# Mutating a minibinder against a class III aminotransferase

The binder covered a surface of strands and loops, flanked by helices, on a class III aminotransferase from Alphaproteobacteria. This surface combined hydrophobic side chains, exposed backbone and several arginines. All structures and binding effects described here were computed, not measured.

Target sequence: MACAVAHENLVIIEREHLVEKAGQSGAILHRALASIIGDHPLVGEIRGIGLLAGIELVRDRQSRSAYPLEMGLCSHIANAVLMKGVIIRPTGNSLVICPPFIITEAEIDRIVSALAQGLDEVYAQIQKG

Starting binder, 88 residues: HSSEEVLAEIALLYQLAQDLLISEDADEESKELAQEIYEAMKEIFEKHFEGDDEDARMAKVLLDDLAEMMEFFKNNDSPKKIYIFFFV

Predicted complex (target, then binder):
């Protein structure tokens, strides 16, 4: 009984530290995304909730029109980013990332850099075709 | 509750479960707790999301990703940051 209660208290304390860390690291992540890819031609809205980020992909930033889903743009970008050692998830015309709460600022920088490079590579391919 | 508030709750639960599974000290109790968190996330998702709007899609990604992670750790006891860049 005492061990179970002490264990539950440790889990509660860990959860509260997780929430605080997610808020702090999330702010760093969203600032980096806005700064580095926020003006990219393929990027529309960037949404942030703690460490969760959603990145809308667009054909035209003004109208917010999208490429056809059958083009597979998000998958092409996710594959380009994967070749740089970063896993991101495509869904519809958006990219989703949700790194662990223990992520460091250096790791955040690495994720956003890989994403920027993947976006640039895929965009260059679109411009040629 | 707004869809954004519900998504925030699901994301927090995802982060808690992820921490339990990738912890160096992870054990069977950690895996059981992660499973309980996953079931709570599913219940919240099913109760509050109906369409395929963006918040629902993002929440579904987190659910599916956690399910995949739990399955991976059934077969592997040396967790890595598989879903985050491997940092030198």

The binder faced the target with its first and third helices and its C-terminal tail. Each design was made from the current lead, initially the starting binder, and compared with it. Mutated residues always belong to the binder.

## Leu12 to Phe, Arg57 to Leu, Ile82 to Leu, Phe85 to Glu

Leu12, Arg57 and Phe85 rested against target Val19, Thr91 and Arg110, respectively; Ile82 had no steady partner. Predicted affinity was essentially unchanged, and the lead stayed. Phe12 also reached target Arg15, Leu18 and Phe101, and Glu85 paired with Arg110, but weakened contacts at binder positions 16 and 57 may have offset this.

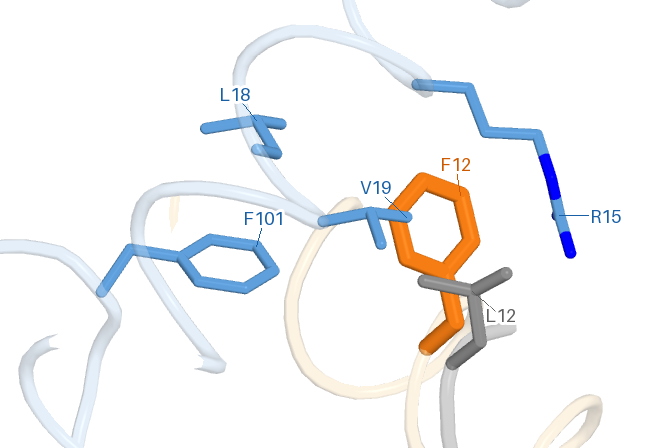
Leu12 to Phe beside target Arg15, Leu18, Val19 and Phe101, with the old side chain gray, the new orange and the target blue. Throughout, dashed lines are the polar contacts of just the one model drawn; the text follows the consensus of the predictions, so the two can differ.

## Tyr14 to Phe, Leu62 to Val, Glu68 to Ala

Tyr14 touched target Cys98, Leu62 touched Leu52 and Cys98, and Glu68 formed a salt bridge with Arg89. The design ranked worse. Phe14 kept its contact, but the shorter Val62 lost Cys98 and Ala68 lost the bridge; either loss could be responsible.

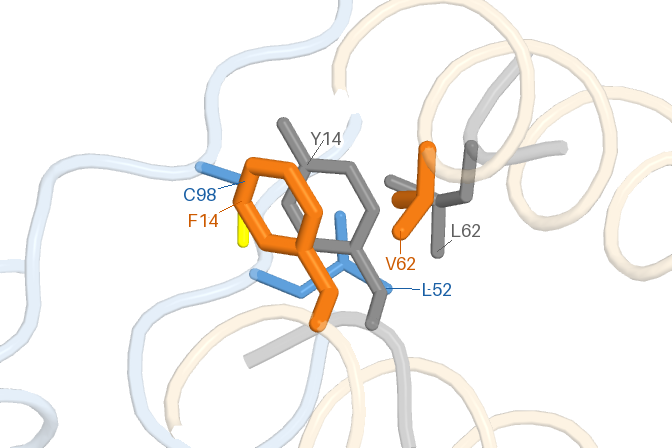
Leu62 to Val and Tyr14 to Phe near target Leu52 and Cys98.

## Leu7 to Ala, Leu16 to His

In the first helix, Leu7 lay against target Ile49 and Leu52, and Leu16 against target Leu18. Predicted affinity fell. His16 retained its partner, whereas Ala7 only grazed Leu52, probably leaving that hydrophobic patch poorly covered.

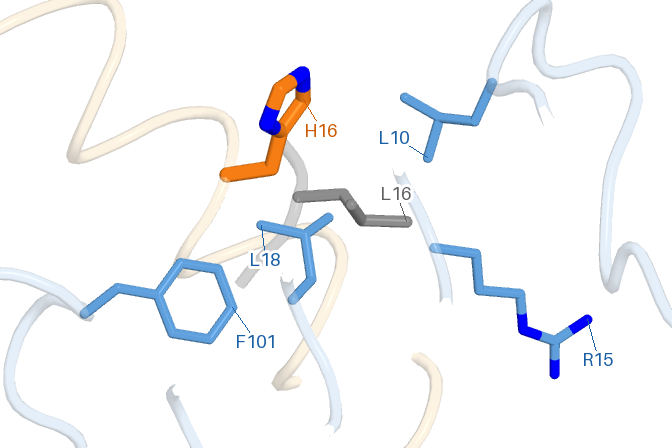
Leu16 to His near target Leu18 and Phe101.

## Glu4 to Asp, Gln18 to Phe, Glu29 to Asn, Arg57 to Asn

Glu4, Gln18 and Arg57 contacted target Ile49, Pro100 and Thr91, respectively; Glu29 had no lasting contact. The ranking hardly moved, so the lead was retained. In a shifted pose, Phe18 covered target Pro99 and Pro100, perhaps compensating for looser contacts at Asp4 and Asn57.

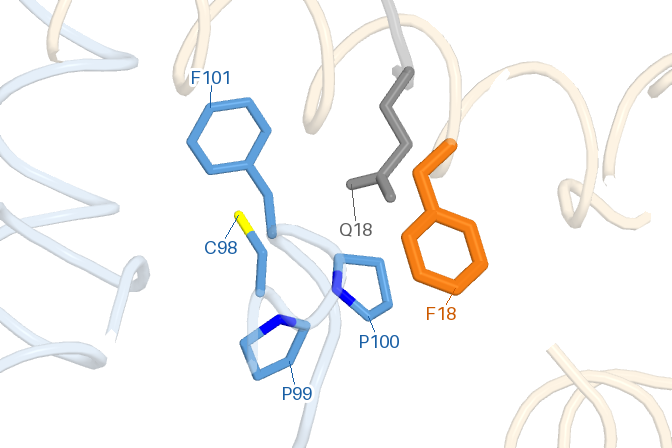
Gln18 to Phe beside target Pro99 and Pro100.

## Glu29 to Asn, Asp55 to Glu

Glu29 lay off the interface, while Asp55, in the third helix, paired with target Arg47. This design was predicted to bind more weakly. Glu55 kept the salt bridge, so the contacts do not explain the result.

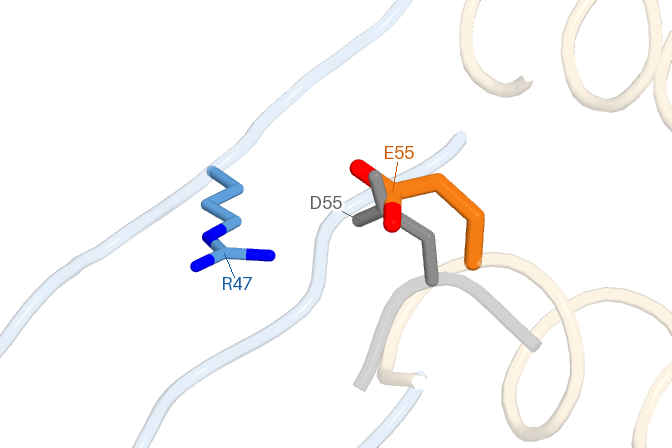
Asp55 to Glu beside target Arg47.

## His1 to Gln, Gln15 to Ser, Val88 to Gln

Gln15 touched target Leu51 and Cys98 and hydrogen-bonded to the Pro99 backbone; the terminal His1 and Val88 had no steady partners. Predicted affinity rose, and this design became the lead.

The pose shifted, while both new glutamines only brushed the target. Ser15 kept the Pro99 bond, packed against target Pro100 and Phe101, and formed a backbone-to-backbone hydrogen bond with Phe101. Binder Glu4 also gained a salt bridge to target Arg47. The smaller serine plausibly let the helix settle closer, although it was not tested alone.

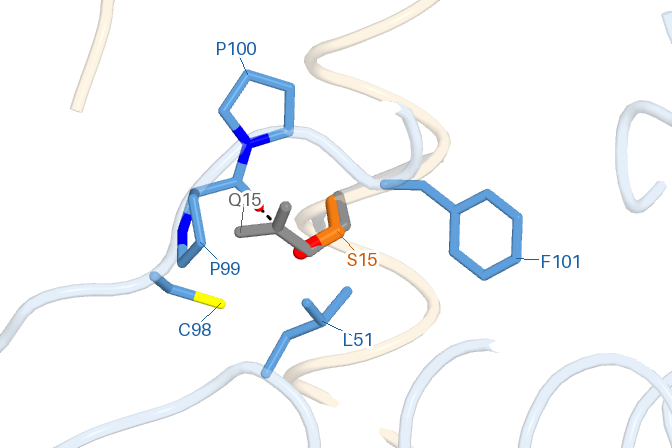
Gln15 to Ser near target Pro99, Pro100 and Phe101, with the old binder laid onto the new pose.

## Tyr14 to Ser, Asp19 to Ser

Tyr14 touched target Cys98. Asp19 now lay along target Pro100 to Ile102, hydrogen-bonding to the backbone of Phe101 and Ile102. The calculation favored the pair, and both were carried forward. Ser14 scarcely reached Cys98, while Ser19 kept both hydrogen bonds. A neutral hydroxyl may suit this site because it avoids the cost of burying a charge.

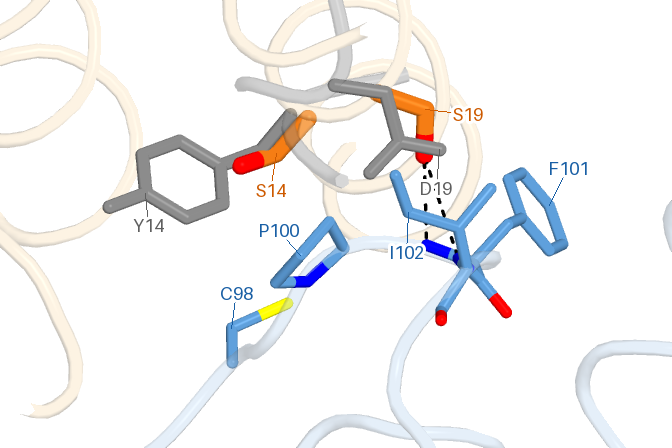
Asp19 to Ser and Tyr14 to Ser near target Cys98, Phe101 and Ile102.

## Glu9 to Pro, Ala40 to Leu, Leu62 to Tyr

Glu9 skimmed target Arg15, Ala40 made no steady contact, and Leu62 sat against target Leu52 and Cys98. The design ranked far worse, and no reliable pose emerged. Proline may have disrupted the first helix, or either larger side chain may have caused crowding.

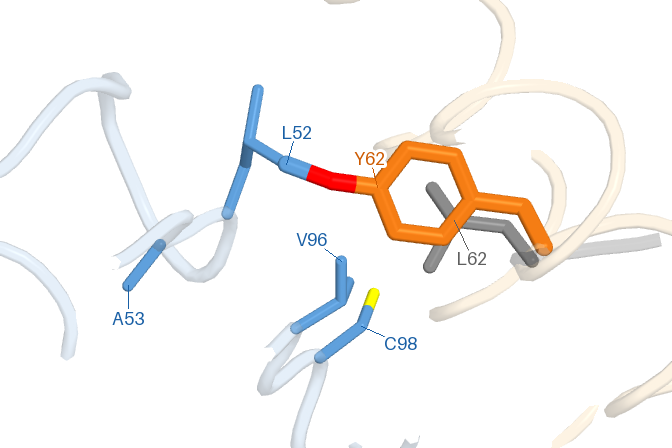
Leu62 to Tyr near target Leu52, Val96 and Cys98.

## Glu9 to Ala, Met58 to Thr, Leu62 to Met, Asp65 to Ala

Glu9 was peripheral, Met58 and Leu62 shared target Leu52, and Asp65 paired with target Arg89. Binding was predicted to weaken. Thr58 and Met62 preserved the hydrophobic contacts, but Ala65 could not form a salt bridge, and binder Asp55 lost its own with target Arg47. The missing charge pairs are a likely cause.

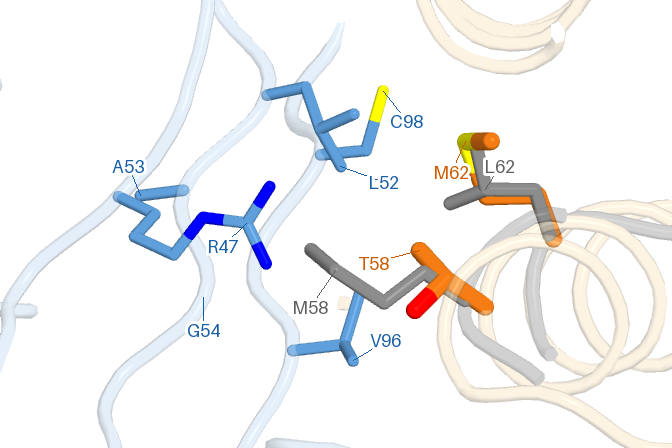
Met58 to Thr and Leu62 to Met near target Leu52, Val96 and Cys98.

## Gln18 to Val, Phe87 to Arg

Gln18 touched target Pro100 and hydrogen-bonded to the Cys98 backbone; Phe87, in the tail, contacted target Ile103. The calculation disfavored this design. Val18 lost the hydrogen bond, and Arg87 lay close to target Arg110, where like charges probably repelled.

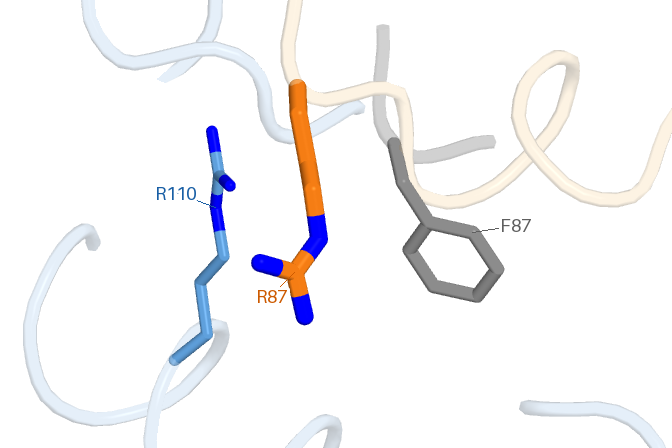
Phe87 to Arg beside target Arg110, with the old binder laid onto the new pose.

## Gln18 to Leu, Ser19 to Gln, Glu54 to Lys, Glu68 to Lys

Gln18 and Ser19 bonded to the target's backbone, while Glu54 and Glu68 paired with target Arg47 and Arg89. Predicted affinity fell sharply, and the binder could not be placed with confidence. Reversing charges opposite arginines was probably costly, and the helix mutations may also have disturbed the backbone bonds.

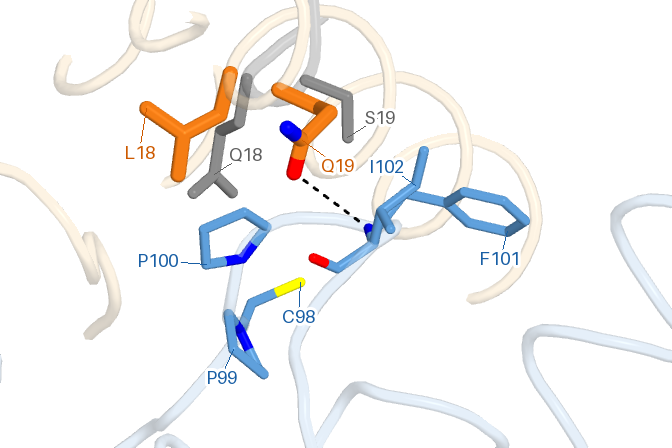
Ser19 to Gln and Gln18 to Leu along target Cys98 to Ile102.

## Ile44 to Val, Phe85 to Tyr

Ile44 grazed target His7, and Phe85 rested on target Ile87. The design ranked about level with the lead, which was kept. Val44 had no steady contact and Tyr85 only brushed target Gly85 to Ile87, suggesting that neither original contact contributed much.

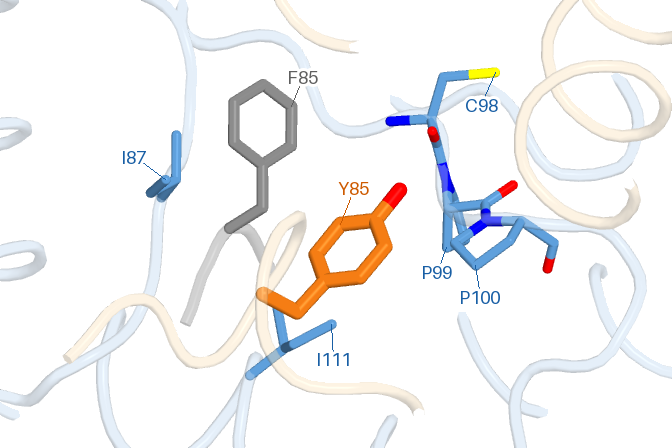
Phe85 to Tyr near target Ile87, with the old binder laid onto the new pose.

## Glu4 to Lys, Ser19 to Asp, Ile44 to Val, Asp65 to Glu

Glu4 and Asp65 paired with target Arg47 and Arg89, Ser19 bonded to the Phe101 and Ile102 backbone, and Ile44 was marginal. This combination was predicted to bind worse. Asp19 kept the hydrogen bonds, but Lys4 left the interface, and the salt bridges from binder positions 4, 55 and 65 disappeared. Those losses, or the restored charge at 19, could explain the decline.

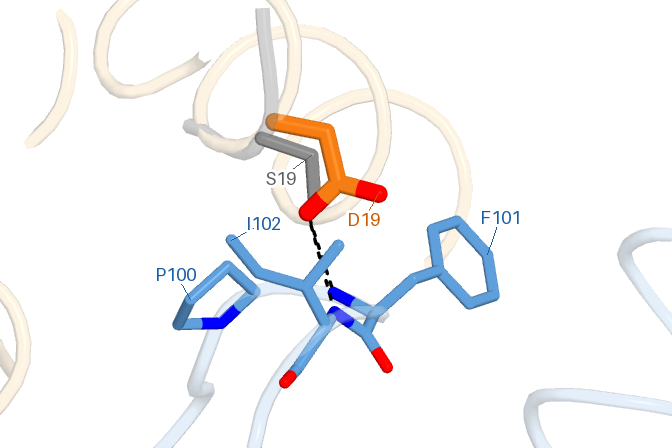
Ser19 to Asp beside target Pro100, Phe101 and Ile102.

## Leu7 to Gln, Ala40 to Gly, Tyr83 to Thr, Gln88 to Ser

Leu7 covered target Ile49 and Leu52, and Ala40 had no partner. Tyr83 grazed target Glu107, while Gln88 touched Arg110 and bonded backbone-to-backbone with Gly85. The ranking worsened. Gln7 lost Ile49, Ser88 made only glancing contacts, and binder Glu4 and Ser15 lost polar interactions. As with alanine, removing leucine from position 7 may have loosened the helix.

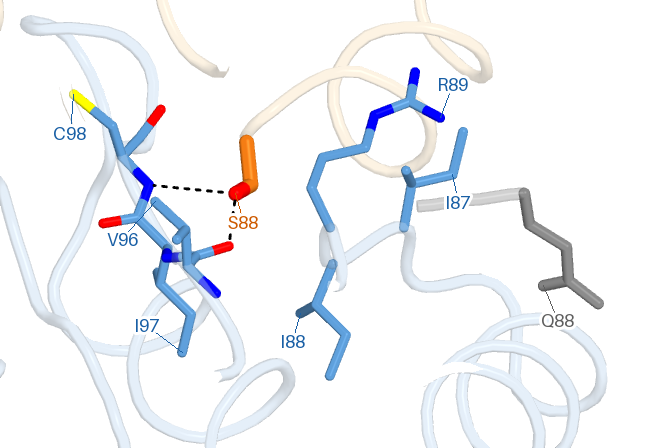
Gln88 to Ser near target Ile87, Ile88 and Cys98, with the old binder laid onto the new pose.

## Leu16 to Tyr, Leu33 to Lys, Phe85 to Ile, Phe86 to Arg

Leu16 touched target Leu18 and Phe101, and Leu33 had no steady contact. Phe85 rested on target Ile87, which Phe86 barely reached. The design was predicted to bind more tightly and became the current lead.

Tyr16 kept the packing and added a hydrogen bond to target Glu14, which Lys33 just touched. Ile85 settled against target Glu107, Arg110 and Ile111, while Arg86 packed against Ile87 and bonded backbone-to-backbone with Gly85. Both the added hydroxyl and the better-seated tail may have helped.

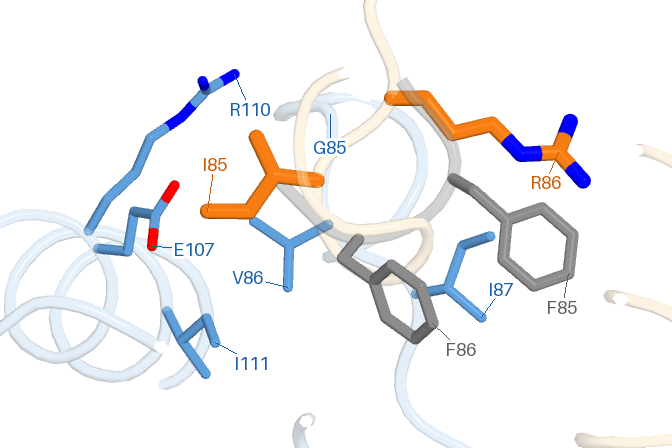
Phe85 to Ile and Phe86 to Arg near target Gly85, Ile87, Arg110 and Ile111, with the old binder laid onto the new pose.

## Ser30 to Asp, Asp65 to Glu

Ser30 lay off the interface, and Asp65 paired with target Arg89. Predicted affinity held steady, leaving the lead in place. Glu65 maintained the salt bridge, so either acid appeared able to serve.

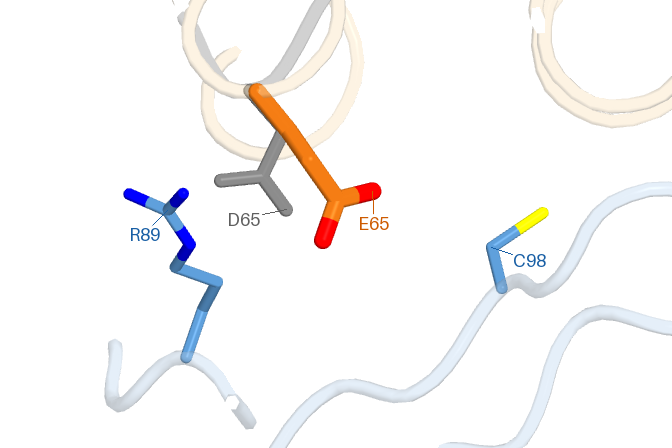
Asp65 to Glu near target Arg89 and Cys98.

## Glu39 to Asp, Asp65 to Glu

The same mutation opposite target Arg89 accompanied one at Glu39, which had no target partner. The calculation showed no clear preference, and neither was adopted. The bridge again survived, suggesting that charge mattered more than length.

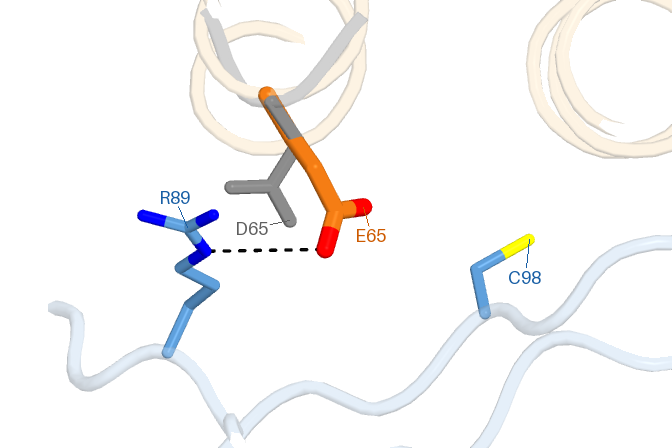
Asp65 to Glu beside target Arg89.

## Tyr16 to Val, Arg57 to Gln, Asp65 to Ile

Tyr16 engaged target Glu14, Leu18 and Phe101, Arg57 skimmed Thr91 and Gly92, and Asp65 paired with Arg89. Predicted affinity dropped. In a shifted pose, Gln57 remained marginal, Val16 retained only Leu18, and Ile65 touched Arg89 without balancing its charge. The lost polar bonds probably contributed.

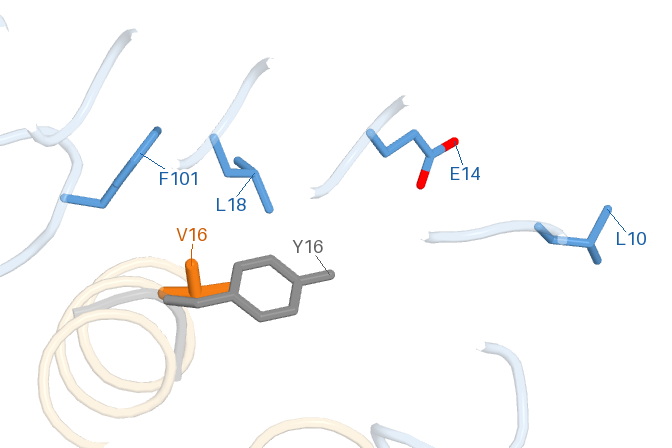
Tyr16 to Val near target Glu14, Leu18 and Phe101.

## His48 to Asn, Asp53 to Ser

Neither His48, in the second helix, nor Asp53, in the following loop, steadily contacted the target. The design ranked much like the lead and did not replace it. Both new residues likewise stayed off the interface.

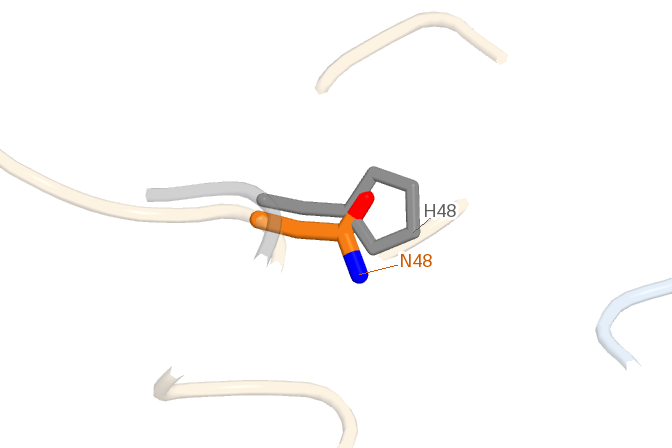
His48 to Asn, with no target residue close enough to be drawn.

## The final design

The best design was the lead that introduced Tyr16, Lys33, Ile85 and Arg86, and it inherited Gln1, Ser14, Ser15, Ser19 and Gln88. It ranked far better than the starting binder, with a confidently predicted interface.

Final binder: QSSEEVLAEIALLSSYAQSLLISEDADEESKEKAQEIYEAMKEIFEKHFEGDDEDARMAKVLLDDLAEMMEFFKNNDSPKKIYIIRFQ

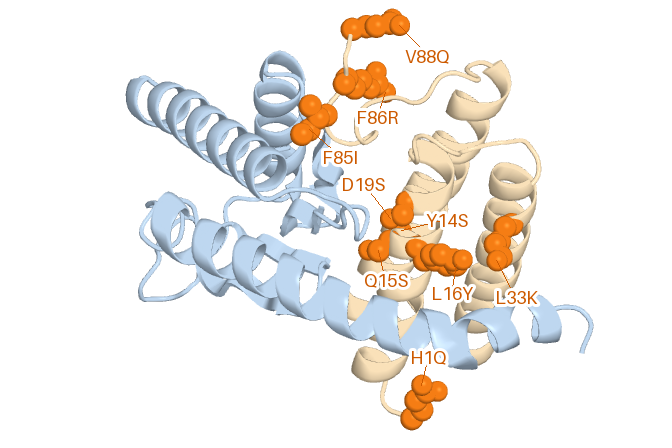
The final complex, with the target pale blue, the binder pale orange and side chains that differ from the start as orange spheres.

## What the target wants from a binder

Although mutations were always tested in groups, the predictions favored a consistent pattern. Along the target's Cys98 to Ile102 loop, they favored backbone hydrogen bonds from small serines at binder positions 15 and 19, supported by Gln18. Tyrosine at 16 combined hydrophobic packing with a bond to target Glu14.

The target patch of Ile49, Leu52, Val96 and Cys98 was covered by nonpolar binder residues, notably Leu7, Ala11, Met58, Val61 and Leu62. Around it, the predictions favored acids at binder positions 4 and 55 facing target Arg47, and at 65 and 68 facing Arg89. In the tail, they favored backbone bonds to target Gly85 and Ile87, with isoleucine at binder position 85 against Ile111.

Designs were disfavored when they replaced Leu7 or Leu62, removed the acids facing Arg89, set positive charges opposite target arginines, or put proline in the first helix.